The target is the effector binding domain of a bacterial transcription activator from Vibrio: MEPDIIHLPVMKFAGCREALDLHSGNLSEVQQAWYRFFHLDSGLLKHKVRNNQFWGVTSEIDSIPHTYMAGCQVAEYDLNLSTHGIETFETRAQQFARFEHRGHVDNMGETICQAFEWLKQSDFELEDTYILEMYDERCDSDYQESYVVELYFPVQHTNRG

The starting binder is a nanobody, numbered sequentially along its chain: QVQLQESGGGLVQPGGSLRLSCAASGRTDSSEYRSWFRQAPGKEREFVATANKDGDKTFYADSVQGRFTVSRDNAKNTVYLQMNSLKPEDTAVYYCAIERILHPYQIYAYWGQGTQVTVSS

The predicted pose of the binder on its target:
């Protein structure tokens, strides 16, 4: 498995955040985040970059608990988001290693492990403590083995290149 | 196939209480949420409340927070909605649903037939 190395501008995300317990219930917290996101009032997020594209953000991956945000990319933030339980996440303009998970989403943990192993063997290392998941219409199928989820790892060249 | 049947609706005065029930027949699993929605005449169906299988994670629409309580009796495969301090604005057909959300493109719901709740003086 080999990623694309790409440079992306600042990206802004808005959504619903849950703390993950790595020992027991992180699937239920992820489900809860998506459940909350899809039951938001339809008028709250007016500046979505793409209506059929959804983003998961796992952050604070160097601490316990991690956090997960279920949401979307926005061009700008709407007012009063926090009063509706909507939180934000913003990237820097930086390089990413973009991997593709292909197949059933239950196997995505294995793909993420393989991505970290690839990074250990590469000239790249994680620059920040988060990972992005991007879902689009390639996941809108009855054939789950055809699913494609994009995984974004913020990276920089190692000093020992 | 899962079938859902609501009961307990009726006519009640403002400030009154009702308890709705929704019995499910068929298979359930731990990833499924038991939810209540409502639809007033001329309006879109809107979310009211939900509980997970164990009942330890619940969510409520802002309009009912503090007045409504969702609960489950798993031995009877039944979810309840306790509705207190009812207002005329709560008048609607109330639907129960089983919802499953694994990721953004795997979202589905099974719906009951609905029960009418009318709040008027």
């Amino acid at each position: 498995m080999e990623p694309d190395i790409i440079h992306l501008p600042v990206m802004k995300f808005a959504g619903c955040r849950e703390a993950l317990d790595l020992h027991s219930g992180n699937l239920s917290e992820v489900q809860q985040a998506w459940y909350r996101f899809f039951h938001l009032d339809s008028g709250l997020l007016k500046h979505k970059v793409r209506n059929n594209q959804f983003w998961g953000v796992t952050s604070e991956i160097d601490s316990i608990p991690h956090t997960y945000m279920a949401g979307c990319q926005v061009a700008e933030y709407d007012l009063n988001l926090s009063t509706h339980g909507i939180e934000t996440f913003e990237t820097r303009a930086q390089q990413f290693a973009r991997f593709e998970h292909r197949g059933h989403v239950d196997n995505m943990g294995e793909t993420i492990c393989q991505a970290f192993e690839w990074l250990k063997q590469s000239d790249f290392e994680l620059e920040d403590t988060y990972i992005l998941e991007m879902y689009d219409e390639r996941c809108d199928s009855d054939y789950q083995e055809s699913y494609v989820v994009e995984l974004y790892f913020p990276v920089q060249h190692t000093n020992r290149g | 196939q899962v079938q859902l049947q609501e009961s307990g609706g009726g006519l009640v005065q403002p400030g009154g209480s009702l308890r709705l029930s929704c019995a499910a027949s068929g298979r359930t699993d731990s990833s499924e949420y038991r939810s209540w929605f409502r639809q007033a005449p001329g309006k879109e169906r809107e979310f009211v409340a939900t509980a997970n299988k164990d009942g330890d994670k619940t969510f409520y629409a802002d309009s009912v927070q503090g007045r409504f309580t969702v609960s489950r009796d798993n031995a009877k495969n039944t979810v309840y909605l306790q509705m207190n301090s009812l207002k005329p604005e709560d008048t609607a057909v109330y639907y129960c649903a089983i919802e499953r959300i694994l990721h953004p493109y795997q979202i589905y719901a099974y719906w009951g037939q609905g029960t009418q709740v009318t709040v008027s003086s």

The site combines a helical face of the target, carrying Gln32, Trp34, Tyr35, Phe38 and His39, with strand residues Phe54 and Tyr135 and nearby loops. The binder's CDR3 reaches across both parts, while CDR1, CDR2 and the framework meet the helical face. All structures here are modeled, so every effect on binding is a prediction and not a measurement. Each design is compared with the baseline, the best design up to that point.

## Design 1: Y105I

The predicted verdict on Y105I is reduced binding. The binder's Tyr105, in CDR3, hydrogen-bonds to the backbone of target Asn52 and lies against Phe54, Tyr135, Asp136, Glu137, Cys139 and Asp140. Isoleucine offers neither a flat ring nor a hydroxyl to this partly aromatic, partly polar surface, and the variant finds no reliable placement.

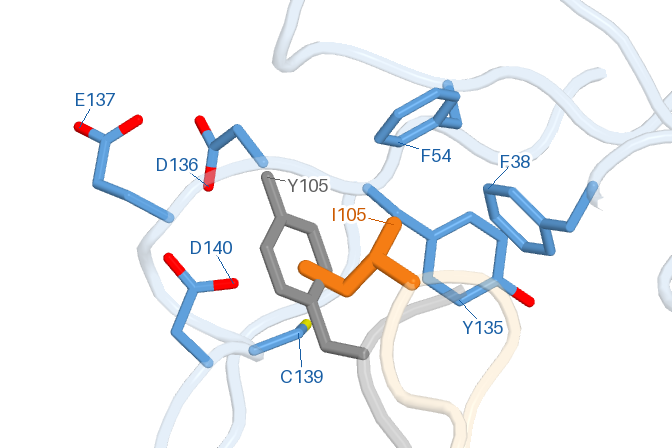
Y105I near target Phe54, Tyr135 and Asp136, with the old side chain gray, the new one orange and target residues blue. Only one of the repeated predictions is pictured each time, with dashes for its possible hydrogen bonds; some don't hold up in repeat predictions, and the text doesn't count them.

## Design 2: I101Y

The thing to know about I101Y is that it is expected to weaken the interaction. Ile101, in CDR3, rests against target Trp34 and Tyr35. Tyrosine leaves the binding mode uncertain, perhaps because a long, rigid ring fits poorly beside these aromatics.

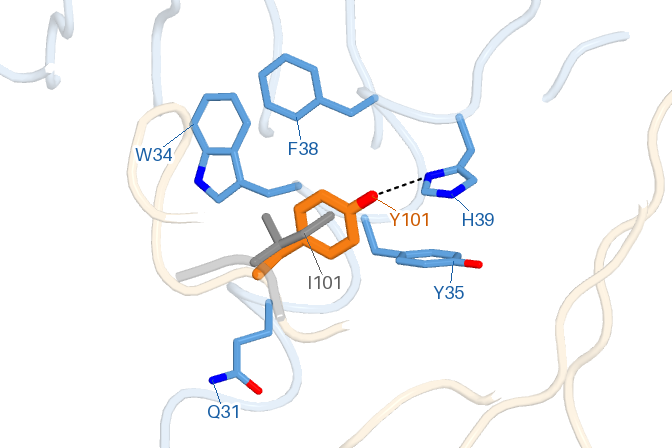
I101Y with target Trp34, Tyr35 and Phe38.

## Design 3: Y105L

When Y105L is modeled, the complex is destabilized. Leucine branches farther from the backbone than isoleucine, but it likewise cannot hydrogen-bond to target Asn52 through its side chain. No dependable arrangement emerges, suggesting that hydrophobicity alone is insufficient here.

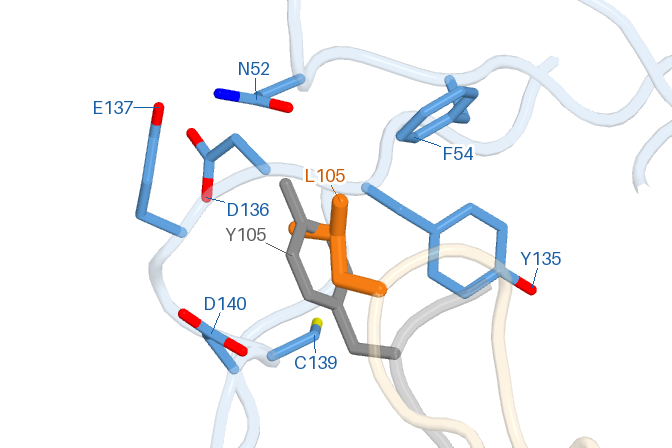
Y105L with target Asn52, Phe54 and Tyr135.

## Design 4: Y105W

Y105W is predicted to be an affinity-reducing change. Tryptophan keeps an aromatic face for target Phe54 and Tyr135, but it is wider than tyrosine and holds its hydrogen-bond donor elsewhere. The complex is poorly defined, so the position seems to need tyrosine's particular geometry.

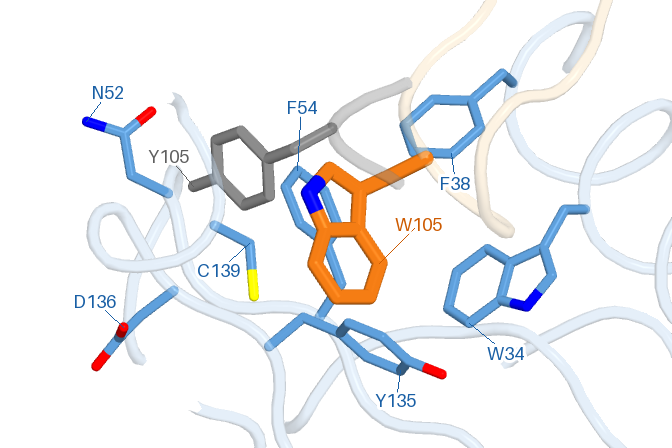
Y105W laid onto the earlier design's pose, with target Asn52, Phe54 and Tyr135.

## Design 5: Y33F

The computed verdict on Y33F is reduced binding. The binder's Tyr33, in CDR1, leans on target Tyr35. Phenylalanine removes only the hydroxyl, yet the binder's placement is unresolved. The hydroxyl appears to matter, although the baseline's ring contact does not show why.

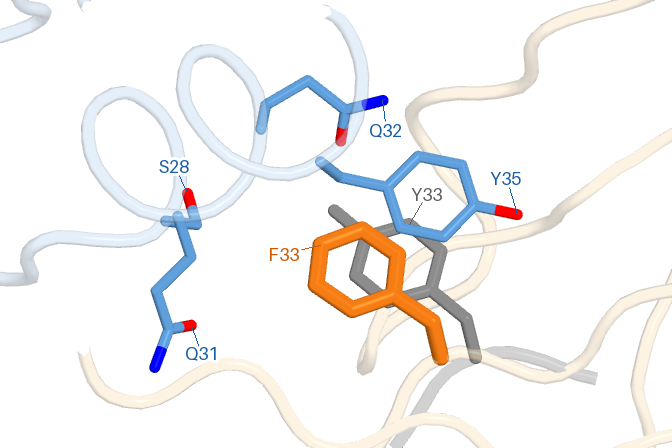
Y33F with target Gln32 and Tyr35.

## Design 6: K53W

K53W is expected to strengthen the interaction. Neither lysine nor tryptophan at this CDR2 position touches the target consistently. Elsewhere, the binder's Tyr33 gains a hydrogen bond to target Gln32, while Ile101 loses contact with target Trp34. The benefit may be indirect, through a shift in how the loops sit. K53W enters the baseline.

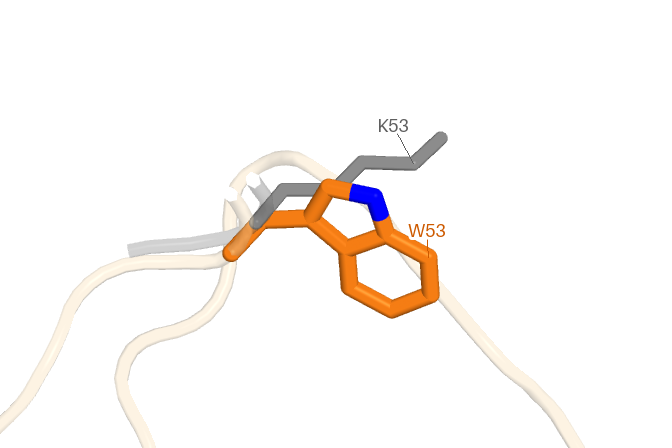
K53W, with no target residue close enough to be drawn.

## Design 7: I101Y

When I101Y is modeled on the new baseline, the complex is strongly destabilized. Ile101 here contacts target Tyr35 through both packing and a backbone hydrogen bond. Tyrosine again yields no trustworthy arrangement, and its bulk may push the loop out of position.

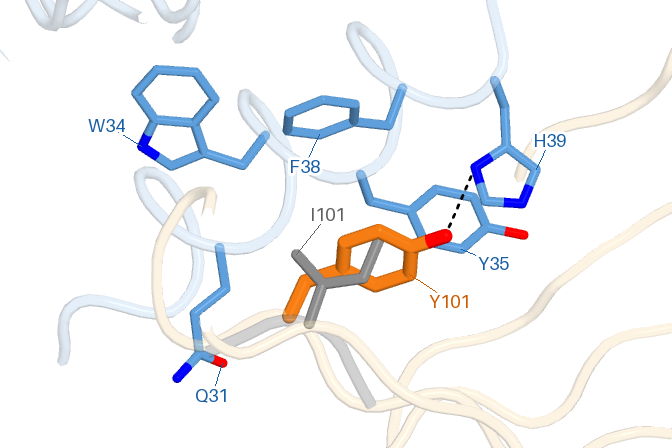
I101Y with target Trp34, Tyr35 and His39.

## Design 8: I107P

I107P is predicted to reduce affinity sharply. Ile107, in CDR3, sits against target Phe38, and with proline the binding mode is unsettled. Proline restricts the backbone and removes its amide hydrogen, which could distort the loop as well as withdraw the side chain from that ring.

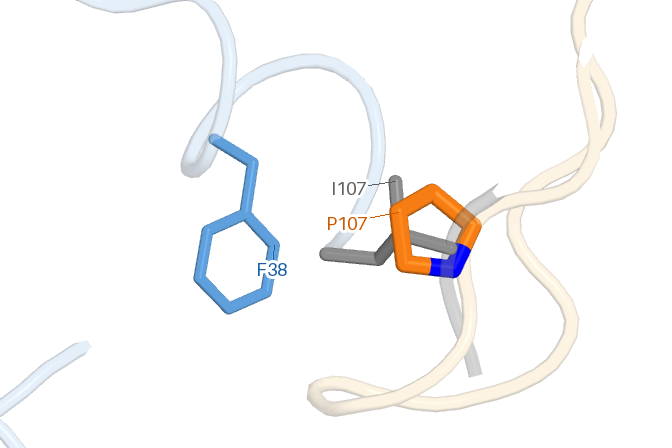
I107P with target Phe38.

## Design 9: Y105L

The predicted verdict on Y105L, now alongside K53W, is greatly reduced binding. Tyr105 still bonds to target Asn52 and covers the surface around Phe54 and Tyr135. Leucine again gives no reliable complex, so the CDR2 change does not appear to compensate for losing this tyrosine.

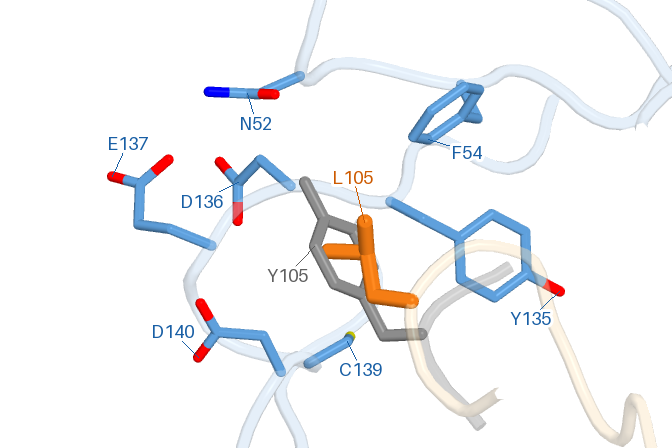
Y105L with target Asn52, Phe54 and Glu137.

## Design 10: P104I

The thing to know about P104I is that it is expected to weaken the interaction severely. Pro104, in CDR3, nestles among target Trp34, Phe38, Phe54 and Tyr135. Its compact ring suits aromatic faces and also fixes the loop's bend. Isoleucine cannot impose that constraint, which may be why its placement is uncertain.

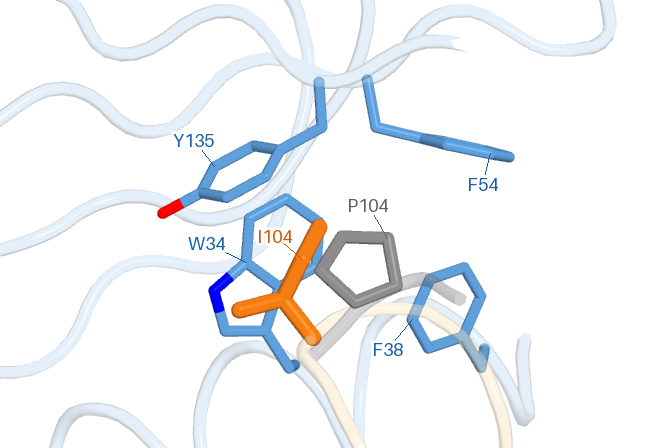
P104I with target Trp34, Phe38, Phe54 and Tyr135.

## Design 11: Y105A

When Y105A is modeled, the complex is greatly destabilized. Alanine removes the ring that meets target Phe54 and Tyr135, along with the hydroxyl, and no clear binding mode remains. A methyl group is unlikely to crowd anything, so lost interactions are the more plausible cause.

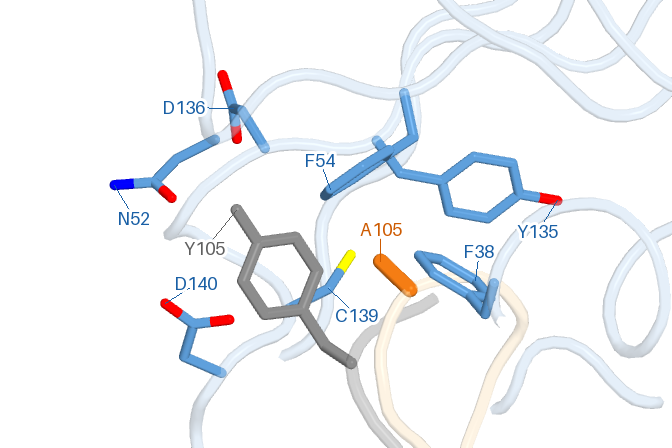
Y105A with target Asn52, Phe54 and Tyr135.

## Design 12: H103Y

H103Y is predicted to be a strongly affinity-reducing change. The binder's His103, in CDR3, fits against target Val105, Tyr135 and Tyr147. Tyrosine preserves aromatic character but gives no dependable complex, possibly because the space suits histidine's smaller ring and its polar nitrogens.

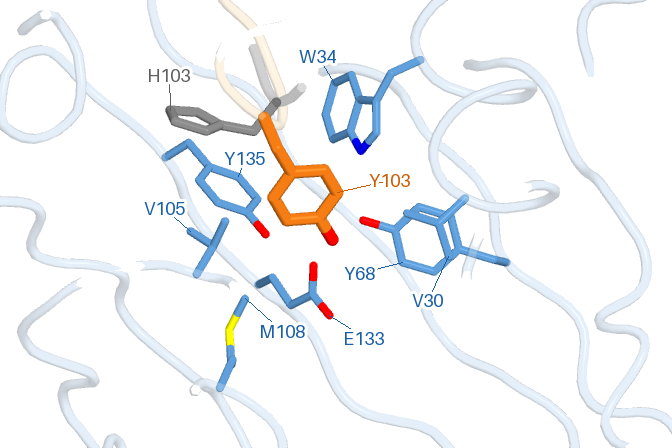
H103Y with target Trp34, Val105 and Tyr135.

## Design 13: T58G

The computed verdict on T58G is essentially unchanged binding. Thr58, in CDR2, only grazes target Gln32, and glycine makes no lasting contact. The hydrogen bond from binder Tyr33 to target Gln32 also disappears, so that bond alone seems not to be decisive. The baseline keeps threonine.

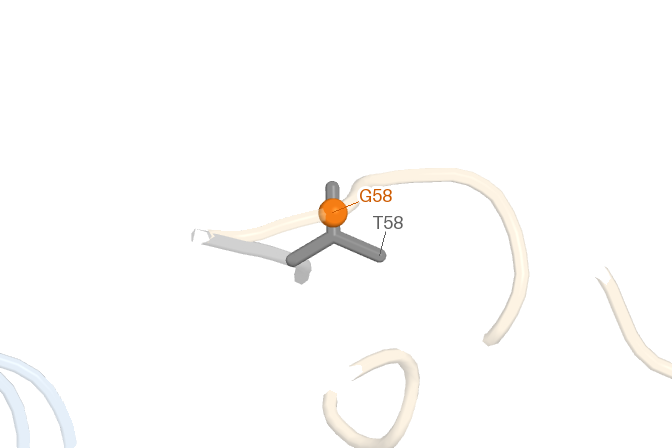
T58G, with no target residue near enough to be drawn.

## Design 14: P104V

P104V is expected to weaken the interaction greatly. Valine is close to proline in size, yet it gives no settled fit among target Trp34, Phe38, Phe54 and Tyr135. Together with the isoleucine result, this points to proline's ring shape and backbone constraint as the important features.

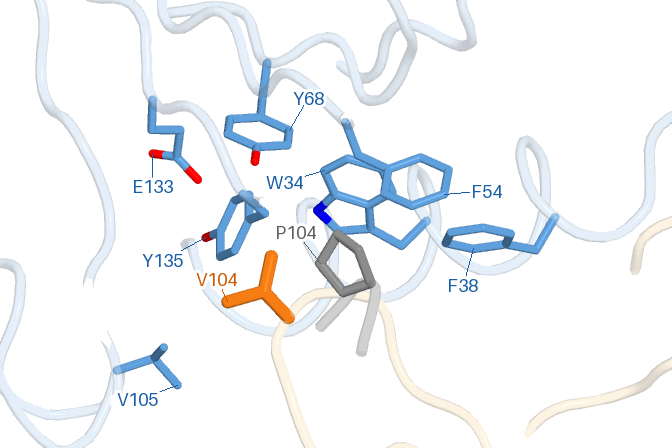
P104V laid onto the earlier design's pose, with target Trp34, Phe38, Phe54 and Tyr135.

## Design 15: Q106E

When Q106E is modeled, the complex is stabilized. The binder's Gln106, in CDR3, only brushes target Gln144 and Tyr147. Glutamate adds a negative charge with little change in shape, but has no steady partner on the target, so the contacts do not explain the gain. Q106E joins K53W in the baseline.

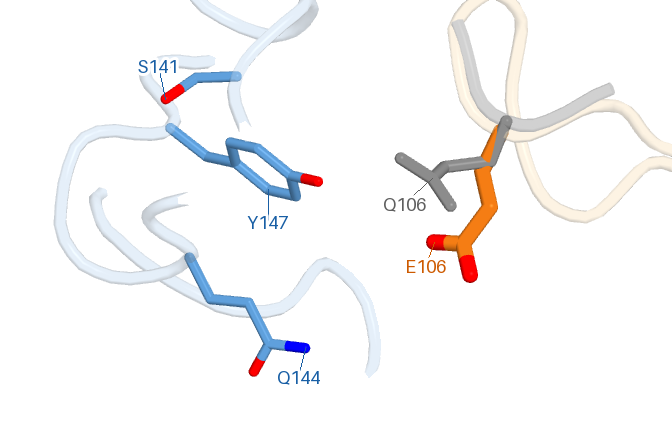
Q106E with target Ser141, Gln144 and Tyr147.

## Design 16: I107R

I107R is predicted to be an affinity-enhancing change. Arginine keeps the contact with target Phe38, and binder Leu102 now meets target Val105. Unlike proline, arginine leaves the backbone unconstrained, and its long chain and flat, charged tip are plausible partners for an aromatic ring. I107R is carried forward.

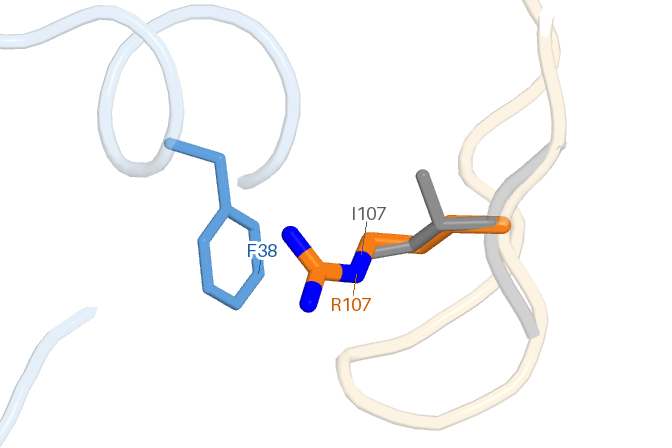
I107R with target Phe38.

## Design 17: S31R

The predicted verdict on S31R is improved binding. Ser31, in CDR1, makes only glancing contact with target Gln31 and Tyr35. Arginine reaches a salt bridge with target Asp106, and binder Tyr33 gains packing against target Gln32. Pairing opposite charges at the edge of the site probably contributes to the gain. S31R enters the baseline.

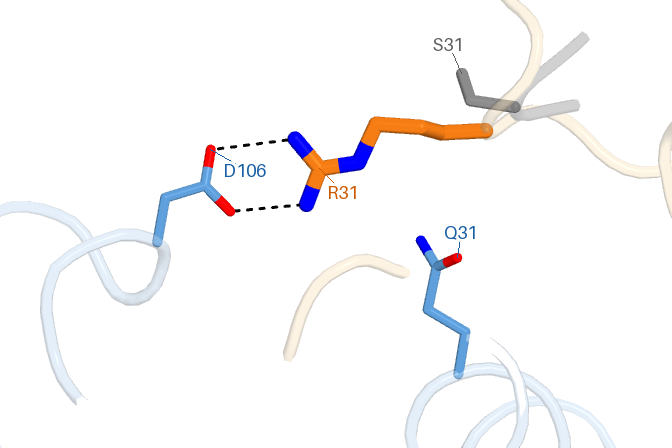
S31R with target Gln31 and Asp106.

## Design 18: H103N

The thing to know about H103N is that it is expected to weaken the interaction greatly. Asparagine still touches target Tyr135 but loses Val105 and Tyr147. Binder Glu106 gains a hydrogen bond to target Gln144, while the Arg31 salt bridge and a backbone hydrogen bond from Thr58 to target Gln32 are lost. With tyrosine apparently too large and asparagine too small, histidine seems closely matched to this space.

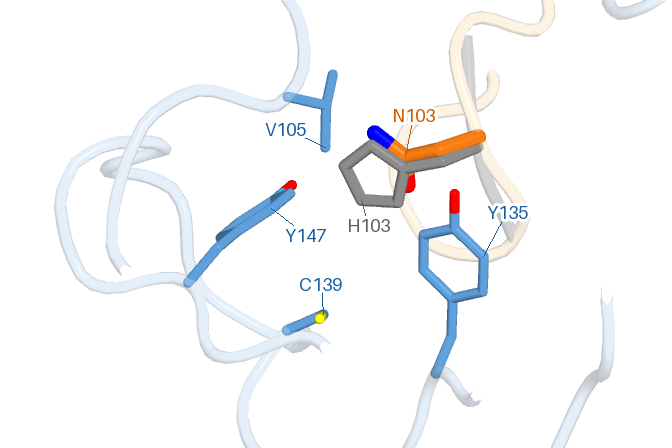
H103N with target Val105, Tyr135 and Tyr147.

## The resulting binder

The best design overall is design 17, which carries S31R+K53W+Q106E+I107R: QVQLQESGGGLVQPGGSLRLSCAASGRTDSREYRSWFRQAPGKEREFVATANWDGDKTFYADSVQGRFTVSRDNAKNTVYLQMNSLKPEDTAVYYCAIERILHPYERYAYWGQGTQVTVSS

It is predicted to bind far better than the starting nanobody, and its interface is modeled with confidence.

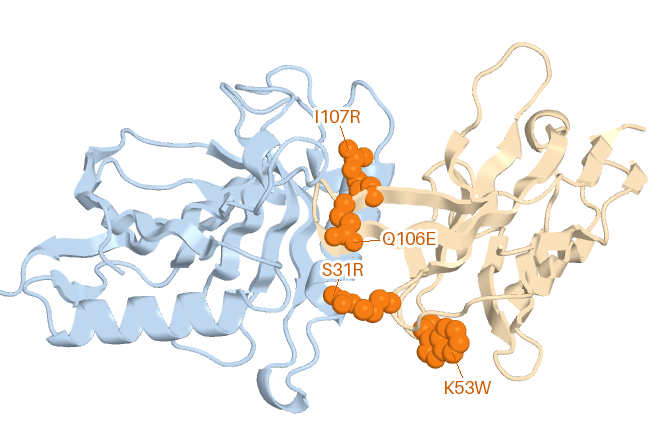
The whole final complex, with the target pale blue, the binder pale orange and the side chains that differ from the start as orange spheres.

## What this target wants

The predictions favor a closely fitted CDR3 core. The binder needs a compact hydrophobic Ile101 against target Trp34, Tyr35 and Phe38, and a small polar ring, His103, against target Val105, Tyr135 and Tyr147. Pro104 belongs in the aromatic cluster, with Tyr105 beside it to cover target Phe54 and Tyr135 and bond to the Asn52 backbone. Outside that loop, Tyr33 is best left with its hydroxyl. Binder Phe37, Phe47, Phe59 and Glu99 also meet target His39, though their importance is untested.

The predicted gains lie around this core: arginine at binder position 31 to pair with target Asp106, and arginine at 107 against target Phe38. Trp53 and Glu106 are also favored, for reasons that direct contacts do not reveal.

The models argue against a large ring at binder position 101, enlarging or shrinking His103, branched side chains in place of Pro104, aliphatic residues or tryptophan in place of Tyr105, and proline at 107. In the core, even a chemically similar replacement is expected to cost affinity.